# Designing a nanobody against a bacterial DUF4406 protein

The starting design is a nanobody modelled against a helix and the acidic C-terminal tail of a bacterial DUF4406 domain-containing protein.

Target: MTTERTIYISLPISGRDPEEARQEADSVKHALSRQGYRPVSPFDICHGKHPQYADYICNDLRALADCDAIFMCQGWNASRGCRIEHKFAEEFGKRIIYQQAEE

Starting design: EVQLVESGGGLVQAGGFLRLSCELRGSSFSRSAMAWFRQAPGKEREFVAGMRKKAKYAEFVKGRFTISRDNAKSTVYLQMSSLKPEDTAIYFCARTYAFGRLSEEDFYDYWGRGTQVTVSS

Co-folded model of the target and the binder:
Amino acid sequence: MTTERTIYISLPISGRDPEEARQEADSVKHALSRQGYRPVSPFDICHGKHPQYADYICNDLRALADCDAIFMCQGWNASRGCRIEHKFAEEFGKRIIYQQAEE
Amino acid sequence: EVQLVESGGGLVQAGGFLRLSCELRGSSFSRSAMAWFRQAPGKEREFVAGMRKKAKYAEFVKGRFTISRDNAKSTVYLQMSSLKPEDTAIYFCARTYAFGRLSEEDFYDYWGRGTQVTVSS
Repeated sequence: MTTERTIYISLPISGRDPEEARQEADSVKHALSRQGYRPVSPFDICHGKHPQYADYICNDLRALADCDAIFMCQGWNASRGCRIEHKFAEEFGKRIIYQQAEE
Repeated sequence: EVQLVESGGGLVQAGGFLRLSCELRGSSFSRSAMAWFRQAPGKEREFVAGMRKKAKYAEFVKGRFTISRDNAKSTVYLQMSSLKPEDTAIYFCARTYAFGRLSEEDFYDYWGRGTQVTVSS
């Protein structure tokens, strides 16, 4: 039994329509909130002006480090950023929750 | 702005047929999971049917209802047949981009206003 409340959303973003990715993150955020989590979306994170890819990853990992858990969205294993976040979660003992495939 | 517009409700005799429609505006329909829920007076809202690619149905449906979608029209349908008085309820269309359990009410982040279905004895 766990009282984990904060959960970082690991969602593939690179190479996607930004608005589509944002809407997916928002839907995941809603569902997790209804389940009692306090979700952190990658779209909530400030990366400063003119961020490079490394800036995104580092800032996302900073946010993940402050969360109790990580939520792995569908398609994560094909996303470099999500795989990095997953490995971080493994190495630092974060609870890892996987988005269910649809029935 | 994401909007769900339901239509097709009405009064019908037991054994009758209705087709409900729900159009999604302001978001990608083809990537959304769509569902129908219903709420009878004095009861909790309950799952009826949902789909992204494969359809899922509540057990009480027992083959009487069919959910389908037309991506070109951004519309999900509920074809209802063999209607019973206990099917009387407000029927709500719902949408999510998230993946997961289609029957879970908390899964859906946008909802229509509902359309009344009344089945007379």

Binder Arg31 in CDR1 pairs with target Glu20 and Glu24, while Arg52 and Lys56 in CDR2 pair with target Glu102 and Glu103. CDR3 follows the helix from target Gln23 to Arg34 and also reaches the tail. Numbering is sequential along each chain.

All structures and changes in binding here are computed, not measured. Each trial is compared with the parent, the best design so far.

## Trial 1

In what direction, if any, would R52E move predicted binding?

Result: Downward. Binder Arg52 forms a salt bridge with target Glu102, so glutamate probably turns attraction into repulsion. The variant has no reliable pose.

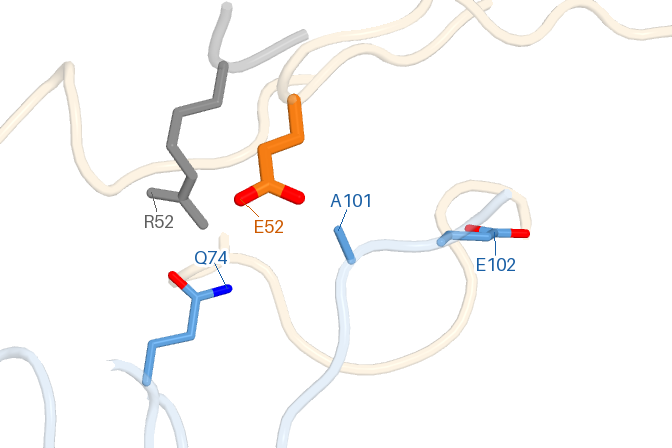
R52E near target Gln74, Ala101 and Glu102, with the old side chain gray, the new one orange and target residues blue. Throughout, dashed lines are the polar contacts of just the one model drawn; the text goes by what most predictions agree on, which may be fewer bonds.

## Trial 2

Would skipping Y97D mean missing a better predicted binder?

Result: No, predicted binding declines. Binder Tyr97 rests against target Gln23 and Glu24, its backbone hydrogen-bonding to target Ser27. Aspartate cannot be placed confidently, but likely sacrifices packing and repels Glu24.

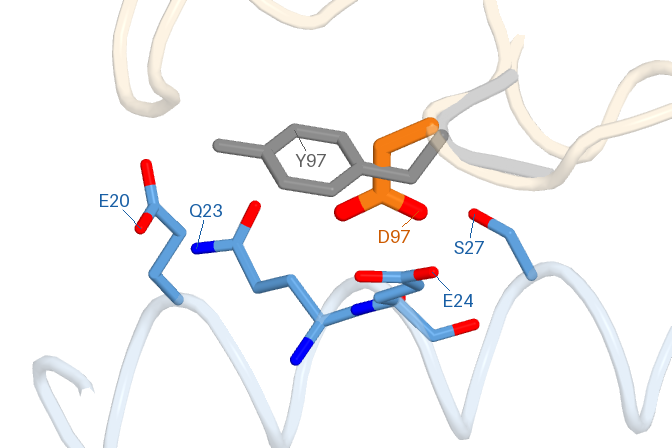
Y97D overlaid on the parent's pose, near target Gln23, Glu24 and Ser27.

## Trial 3

With R95K, would the modelled complex be more or less stable?

Result: Less stable. Arg95 in CDR3 only grazes target Gln23 and Ser27, and lysine keeps its charge. The variant's pose is uncertain, and the contacts do not explain the loss.

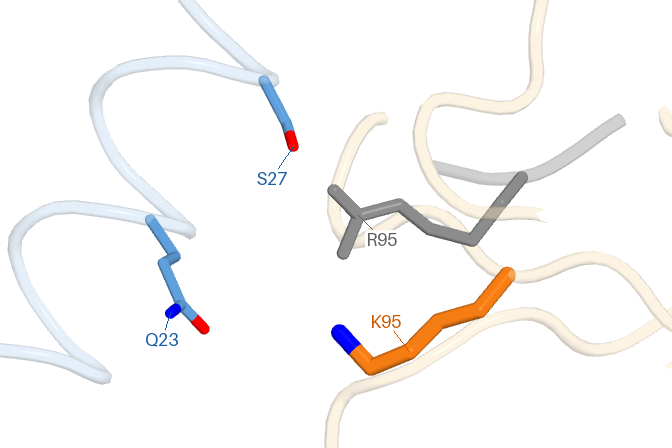
R95K beside target Gln23 and Ser27.

## Trial 4

Should F107L be avoided?

Result: No, it greatly boosts predicted binding and is carried forward. Both side chains at this CDR3 position merely brush target His30 and Ala31. Elsewhere, binder Leu102 gains packing against target Glu102, and binder Ser27 loses its hydrogen bond to target Gln23. The benefit may be indirect, with the smaller leucine letting the loop settle differently.

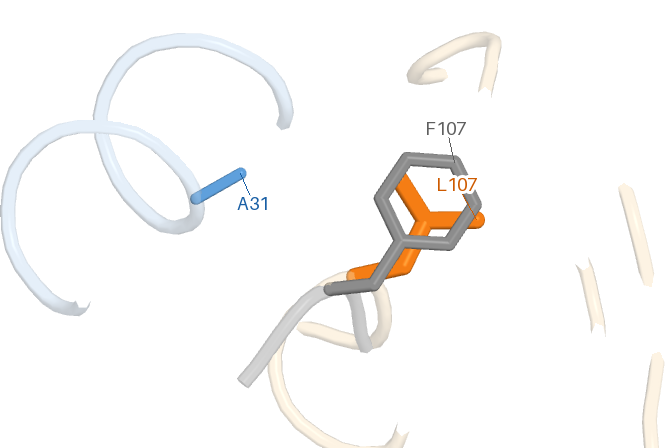
F107L beside target Ala31.

## Trial 5

How would predicted binding shift if the binder took on L102I?

Result: It would weaken. Binder Leu102 lies against target Glu102, which isoleucine hardly reaches. Branching closer to the backbone probably suits this contact less well.

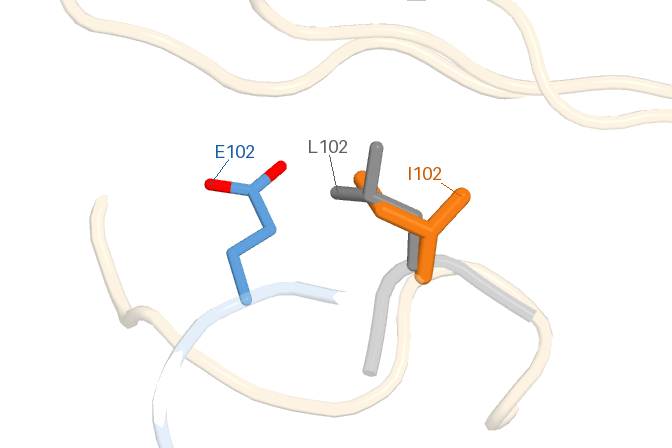
L102I beside target Glu102.

## Trial 6

Which way, if any, would Y97D move predicted binding now that the parent carries Leu107?

Result: Sharply downward. Binder Tyr97 still covers target Gln23 and Glu24, whereas the variant has no dependable pose. Again, a short acid seems a poor match for this acidic stretch of helix.

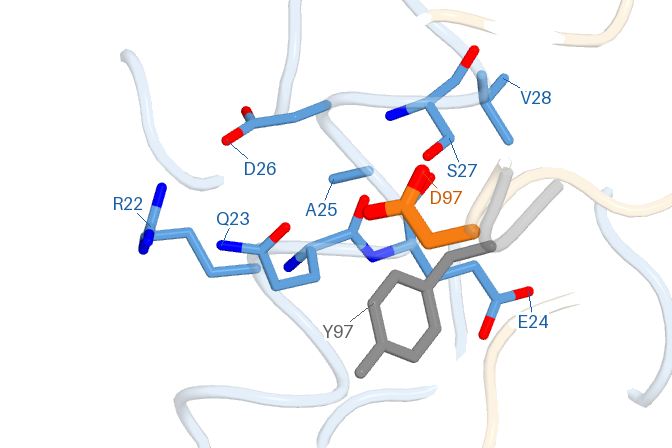
Y97D overlaid on the parent's pose, along target Arg22 to Val28.

## Trial 7

Would leaving out G100S mean missing a better predicted binder?

Result: No, predicted binding falls steeply. Gly100 in CDR3 shares a backbone-to-backbone hydrogen bond with target Glu103, and serine leaves the pose unresolved. The loop may need glycine's small size or backbone freedom.

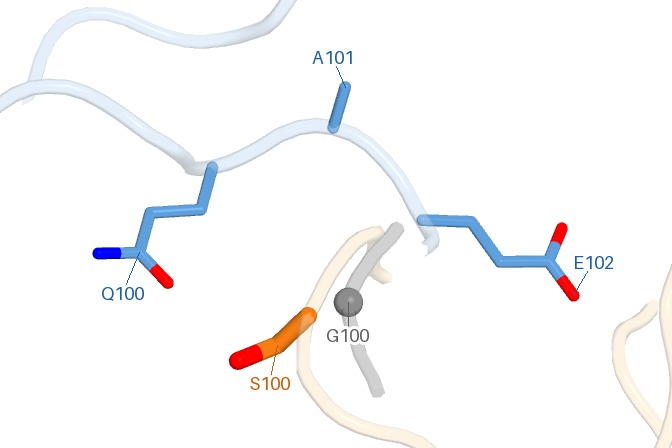
G100S near target Gln100, Ala101 and Glu102.

## Trial 8

Would G100D make the modelled complex more or less stable?

Result: Far less stable. With no trustworthy pose, the backbone bond to target Glu103 cannot be confirmed. Repulsion from the acidic tail may contribute, but neutral serine also fails, which points to the loss of glycine itself.

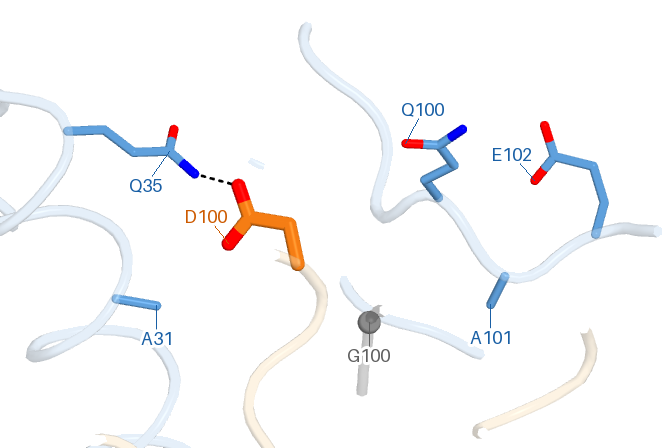
G100D near target Gln100, Ala101 and Glu102.

## Trial 9

Should R95P/Y97R/G100N/D109L be avoided?

Result: Yes, predicted binding drops heavily. In the parent, Asp109 hydrogen-bonds to target Ser27, which a leucine side chain cannot do. The set also replaces binder Tyr97 and Gly100 and introduces a backbone-restricting proline. No clear pose emerges, and no single mutation can be blamed.

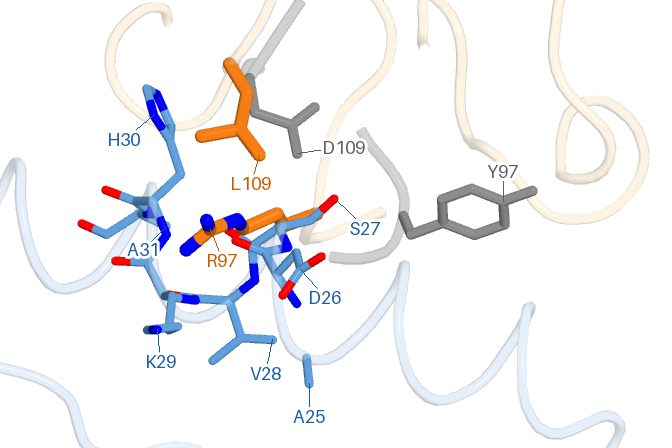
Y97R and D109L overlaid on the parent's pose, along target Ala25 to Ala31.

## Trial 10

How would predicted binding shift with Y97I/F99L/G100R/Y108H?

Result: It would weaken greatly. Binder Phe99 spans helix and tail, touching target Glu24, Gln74, Gln99 and Glu102, while binder Tyr108 makes a backbone hydrogen bond with target His30. The variant cannot be positioned reliably. Losing Gly100 might suffice, but three aromatic residues change with it.

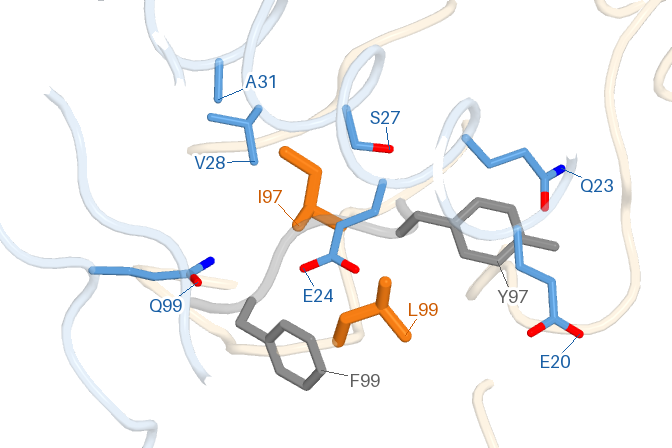
F99L and Y97I near target Gln23, Glu24, Ser27 and Gln99.

## Trial 11

In what direction, if any, would A98S/F99S/R101H/D106W move predicted binding?

Result: Downward. Packing by binder Ala98 and Phe99 gives way to serine hydrogen bonds with target Gln99 and Glu24, respectively. Binder His101 and Trp106 find packing contacts but give up salt bridges to target Glu103 and Arg34. The pose shifts, and the new contacts apparently do not repay the losses.

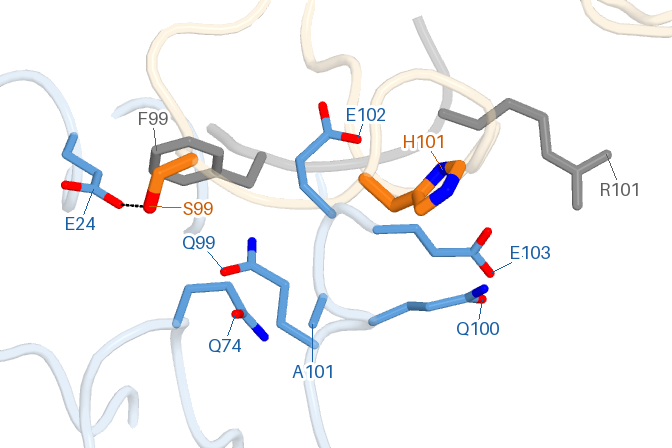
F99S and R101H near target Glu24, Gln74 and Gln99 to Glu103.

## Trial 12

Would passing over D106V mean missing a better predicted binder?

Result: No, it is predicted to bind about the same, so the parent stays. Binder Asp106 forms a salt bridge with target Arg34, whereas valine nestles against target Ala31 and Arg34. Nonpolar contact may offset the lost charge pair.

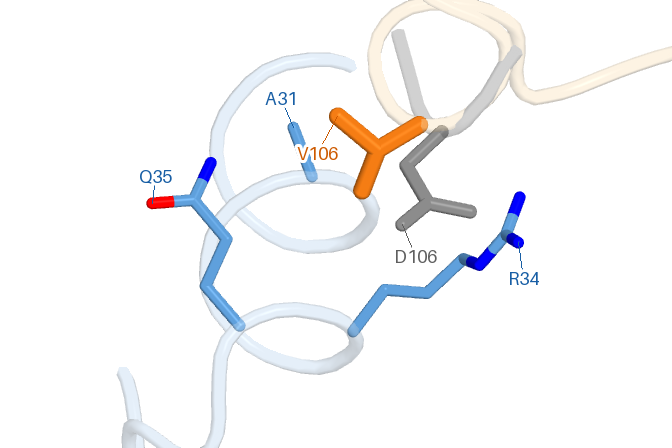
D106V beside target Ala31, Arg34 and Gln35.

## Trial 13

With R52H, would the modelled complex be more or less stable?

Result: Much less stable. Binder Arg52 both lies against target Glu102 and pairs with its charge. Histidine, shorter and mostly neutral, may do neither well, though its placement is uncertain.

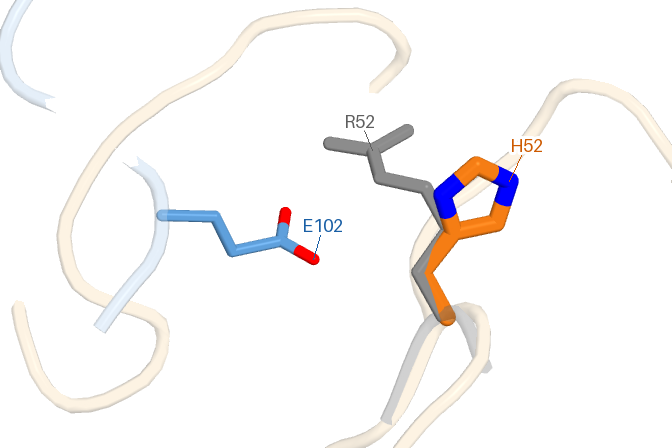
R52H overlaid on the parent's pose, beside target Glu102.

## Trial 14

Should R101S be avoided?

Result: Not necessarily; it is predicted to be neutral, and the parent stays. Binder Arg101's salt bridge with target Glu103 becomes simple packing, while binder Ser27 regains its hydrogen bond to target Gln23. This charge pair appears dispensable.

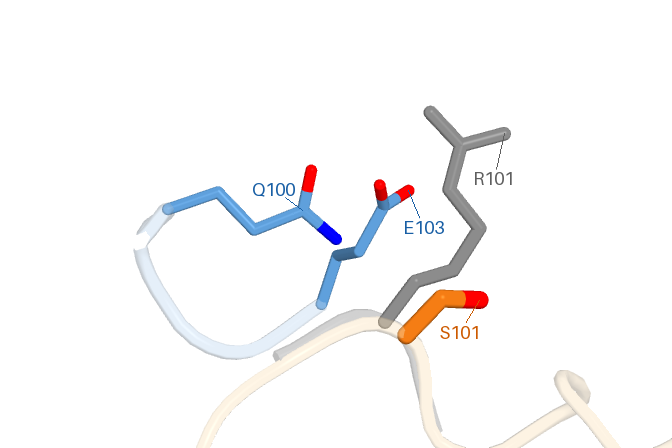
R101S near target Gln100 and Glu103.

## Trial 15

How would predicted binding shift if the binder took on F99R?

Result: It would strengthen, and F99R is carried forward. Arginine keeps phenylalanine's packing against target Glu24 and Gln74 and its backbone hydrogen bond to target Gln99. It adds a salt bridge with Glu24, which may outweigh the nearby positive charge of target Arg16. The pose also shifts, costing CDR2 its packing against the tail, while binder Arg101 gains a backbone bond to target Gln100.

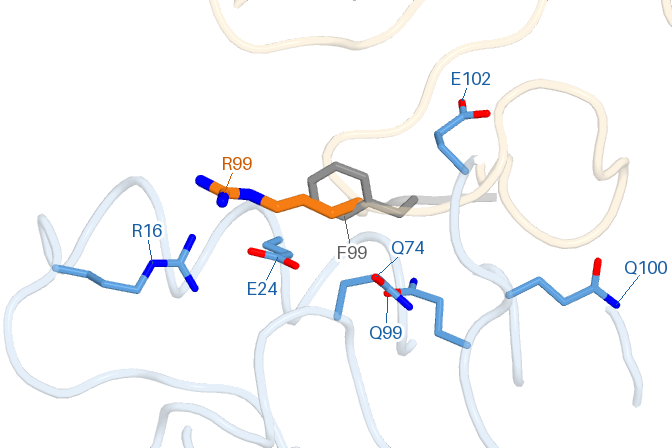
F99R among target Arg16, Glu24, Gln74 and Gln99.

## Trial 16

Which way, if any, would Y97F/R99Y/Y108K/Y110R move predicted binding?

Result: Far downward. The set removes binder Arg99, which pairs with target Glu24, and binder Tyr110, which leans on target His30. It also puts lysine at a position near target Arg34, possibly causing repulsion. The pose is unreliable, and these effects cannot be separated.

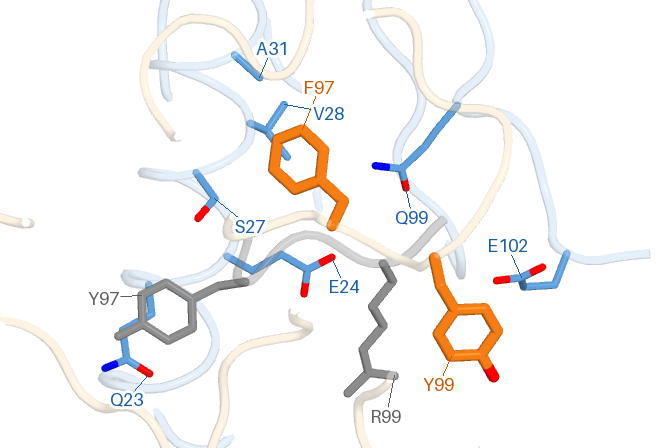
R99Y and Y97F overlaid on the parent's pose, near target Gln23, Glu24 and Gln99.

## Trial 17

Would skipping G26R/S28Y/R52L/Y97L mean missing a better predicted binder?

Result: Yes, predicted binding improves, and all four mutations are carried forward. Two CDR1 positions that made little or no contact now engage: binder Arg26 makes a backbone hydrogen bond with target Gln23, and Tyr28 hydrogen-bonds to target Asp17 while covering Glu19, Glu20 and Gln23. Binder Leu52 trades the salt bridge with target Glu102 for packing, and binder Leu97 touches target Glu24 as well as Gln23. The pose shifts, and binder Arg31 regains a salt bridge to Glu24. Broader contact may explain the gain, but the credit belongs to the set.

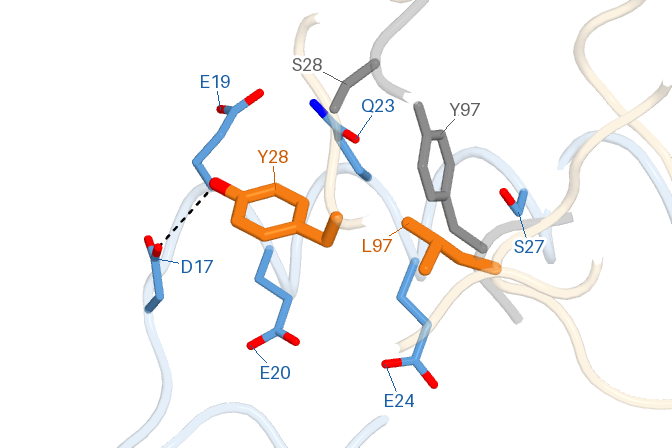
Y97L and S28Y near target Asp17, Glu19, Glu20, Gln23 and Glu24.

## Trial 18

Would L97Y make the modelled complex more or less stable?

Result: Far less stable. Tyrosine keeps leucine's contacts and also reaches target Glu20, but binder Arg31 loses its packing there. Binder Asp106 gains a backbone bond to target His30. The larger ring may crowd Arg31; whatever the cause, this reversal shows that Leu97 matters in this parent.

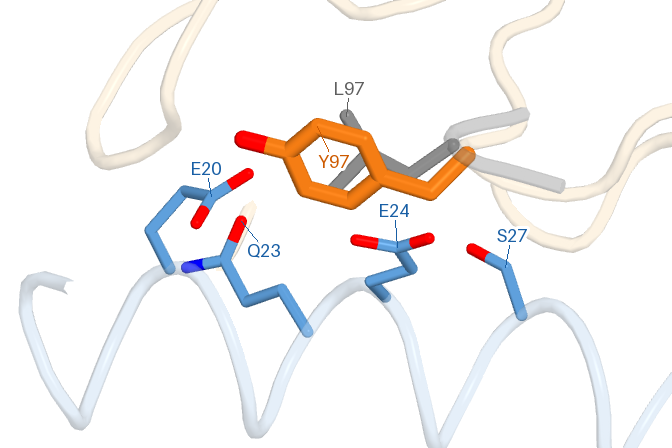
L97Y beside target Glu20, Gln23, Glu24 and Ser27.

## Which design comes out best?

The design from trial 17 carries G26R/S28Y/R52L/Y97L/F99R/F107L. It is predicted to bind far better than the start, with a confidently modelled interface.

Final design: EVQLVESGGGLVQAGGFLRLSCELRRSYFSRSAMAWFRQAPGKEREFVAGMLKKAKYAEFVKGRFTISRDNAKSTVYLQMSSLKPEDTAIYFCARTLARGRLSEEDLYDYWGRGTQVTVSS

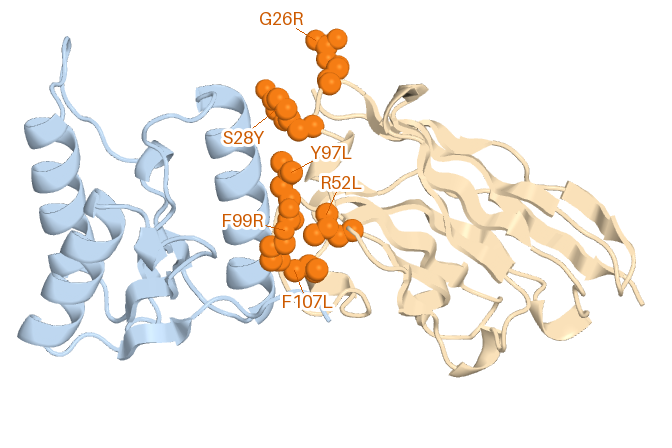
The final complex, with the target pale blue, the binder pale orange and side chains that differ from the start as orange spheres.

## What does this target want from a binder?

Along the target's helix, the predictions favor close packing with positive charge nearby. Binder Leu97 and Ala98 supply nonpolar contact, Arg31 pairs with target Glu20 and Glu24, and binder Asp109 hydrogen-bonds to target Ser27. Binder Arg26 and Tyr28 extend the interface, though neither is tested alone. Arginine is favored over phenylalanine at binder position 99, although in the final model it lies against target Gln74 and Gln99 without its earlier salt bridge.

Near the tail, the predictions favor binder Gly100 and Leu102, with arginine at position 52 or, within the final combination, leucine. Binder Leu107 is strongly favored despite scant contact, whereas the salt bridges from binder positions 101 and 106 each appear replaceable.

The binder changes that the predictions advise against are replacing Gly100, aspartate at 97, glutamate or histidine at 52, lysine at 95, isoleucine at 102, and restoring Tyr97 in the final design.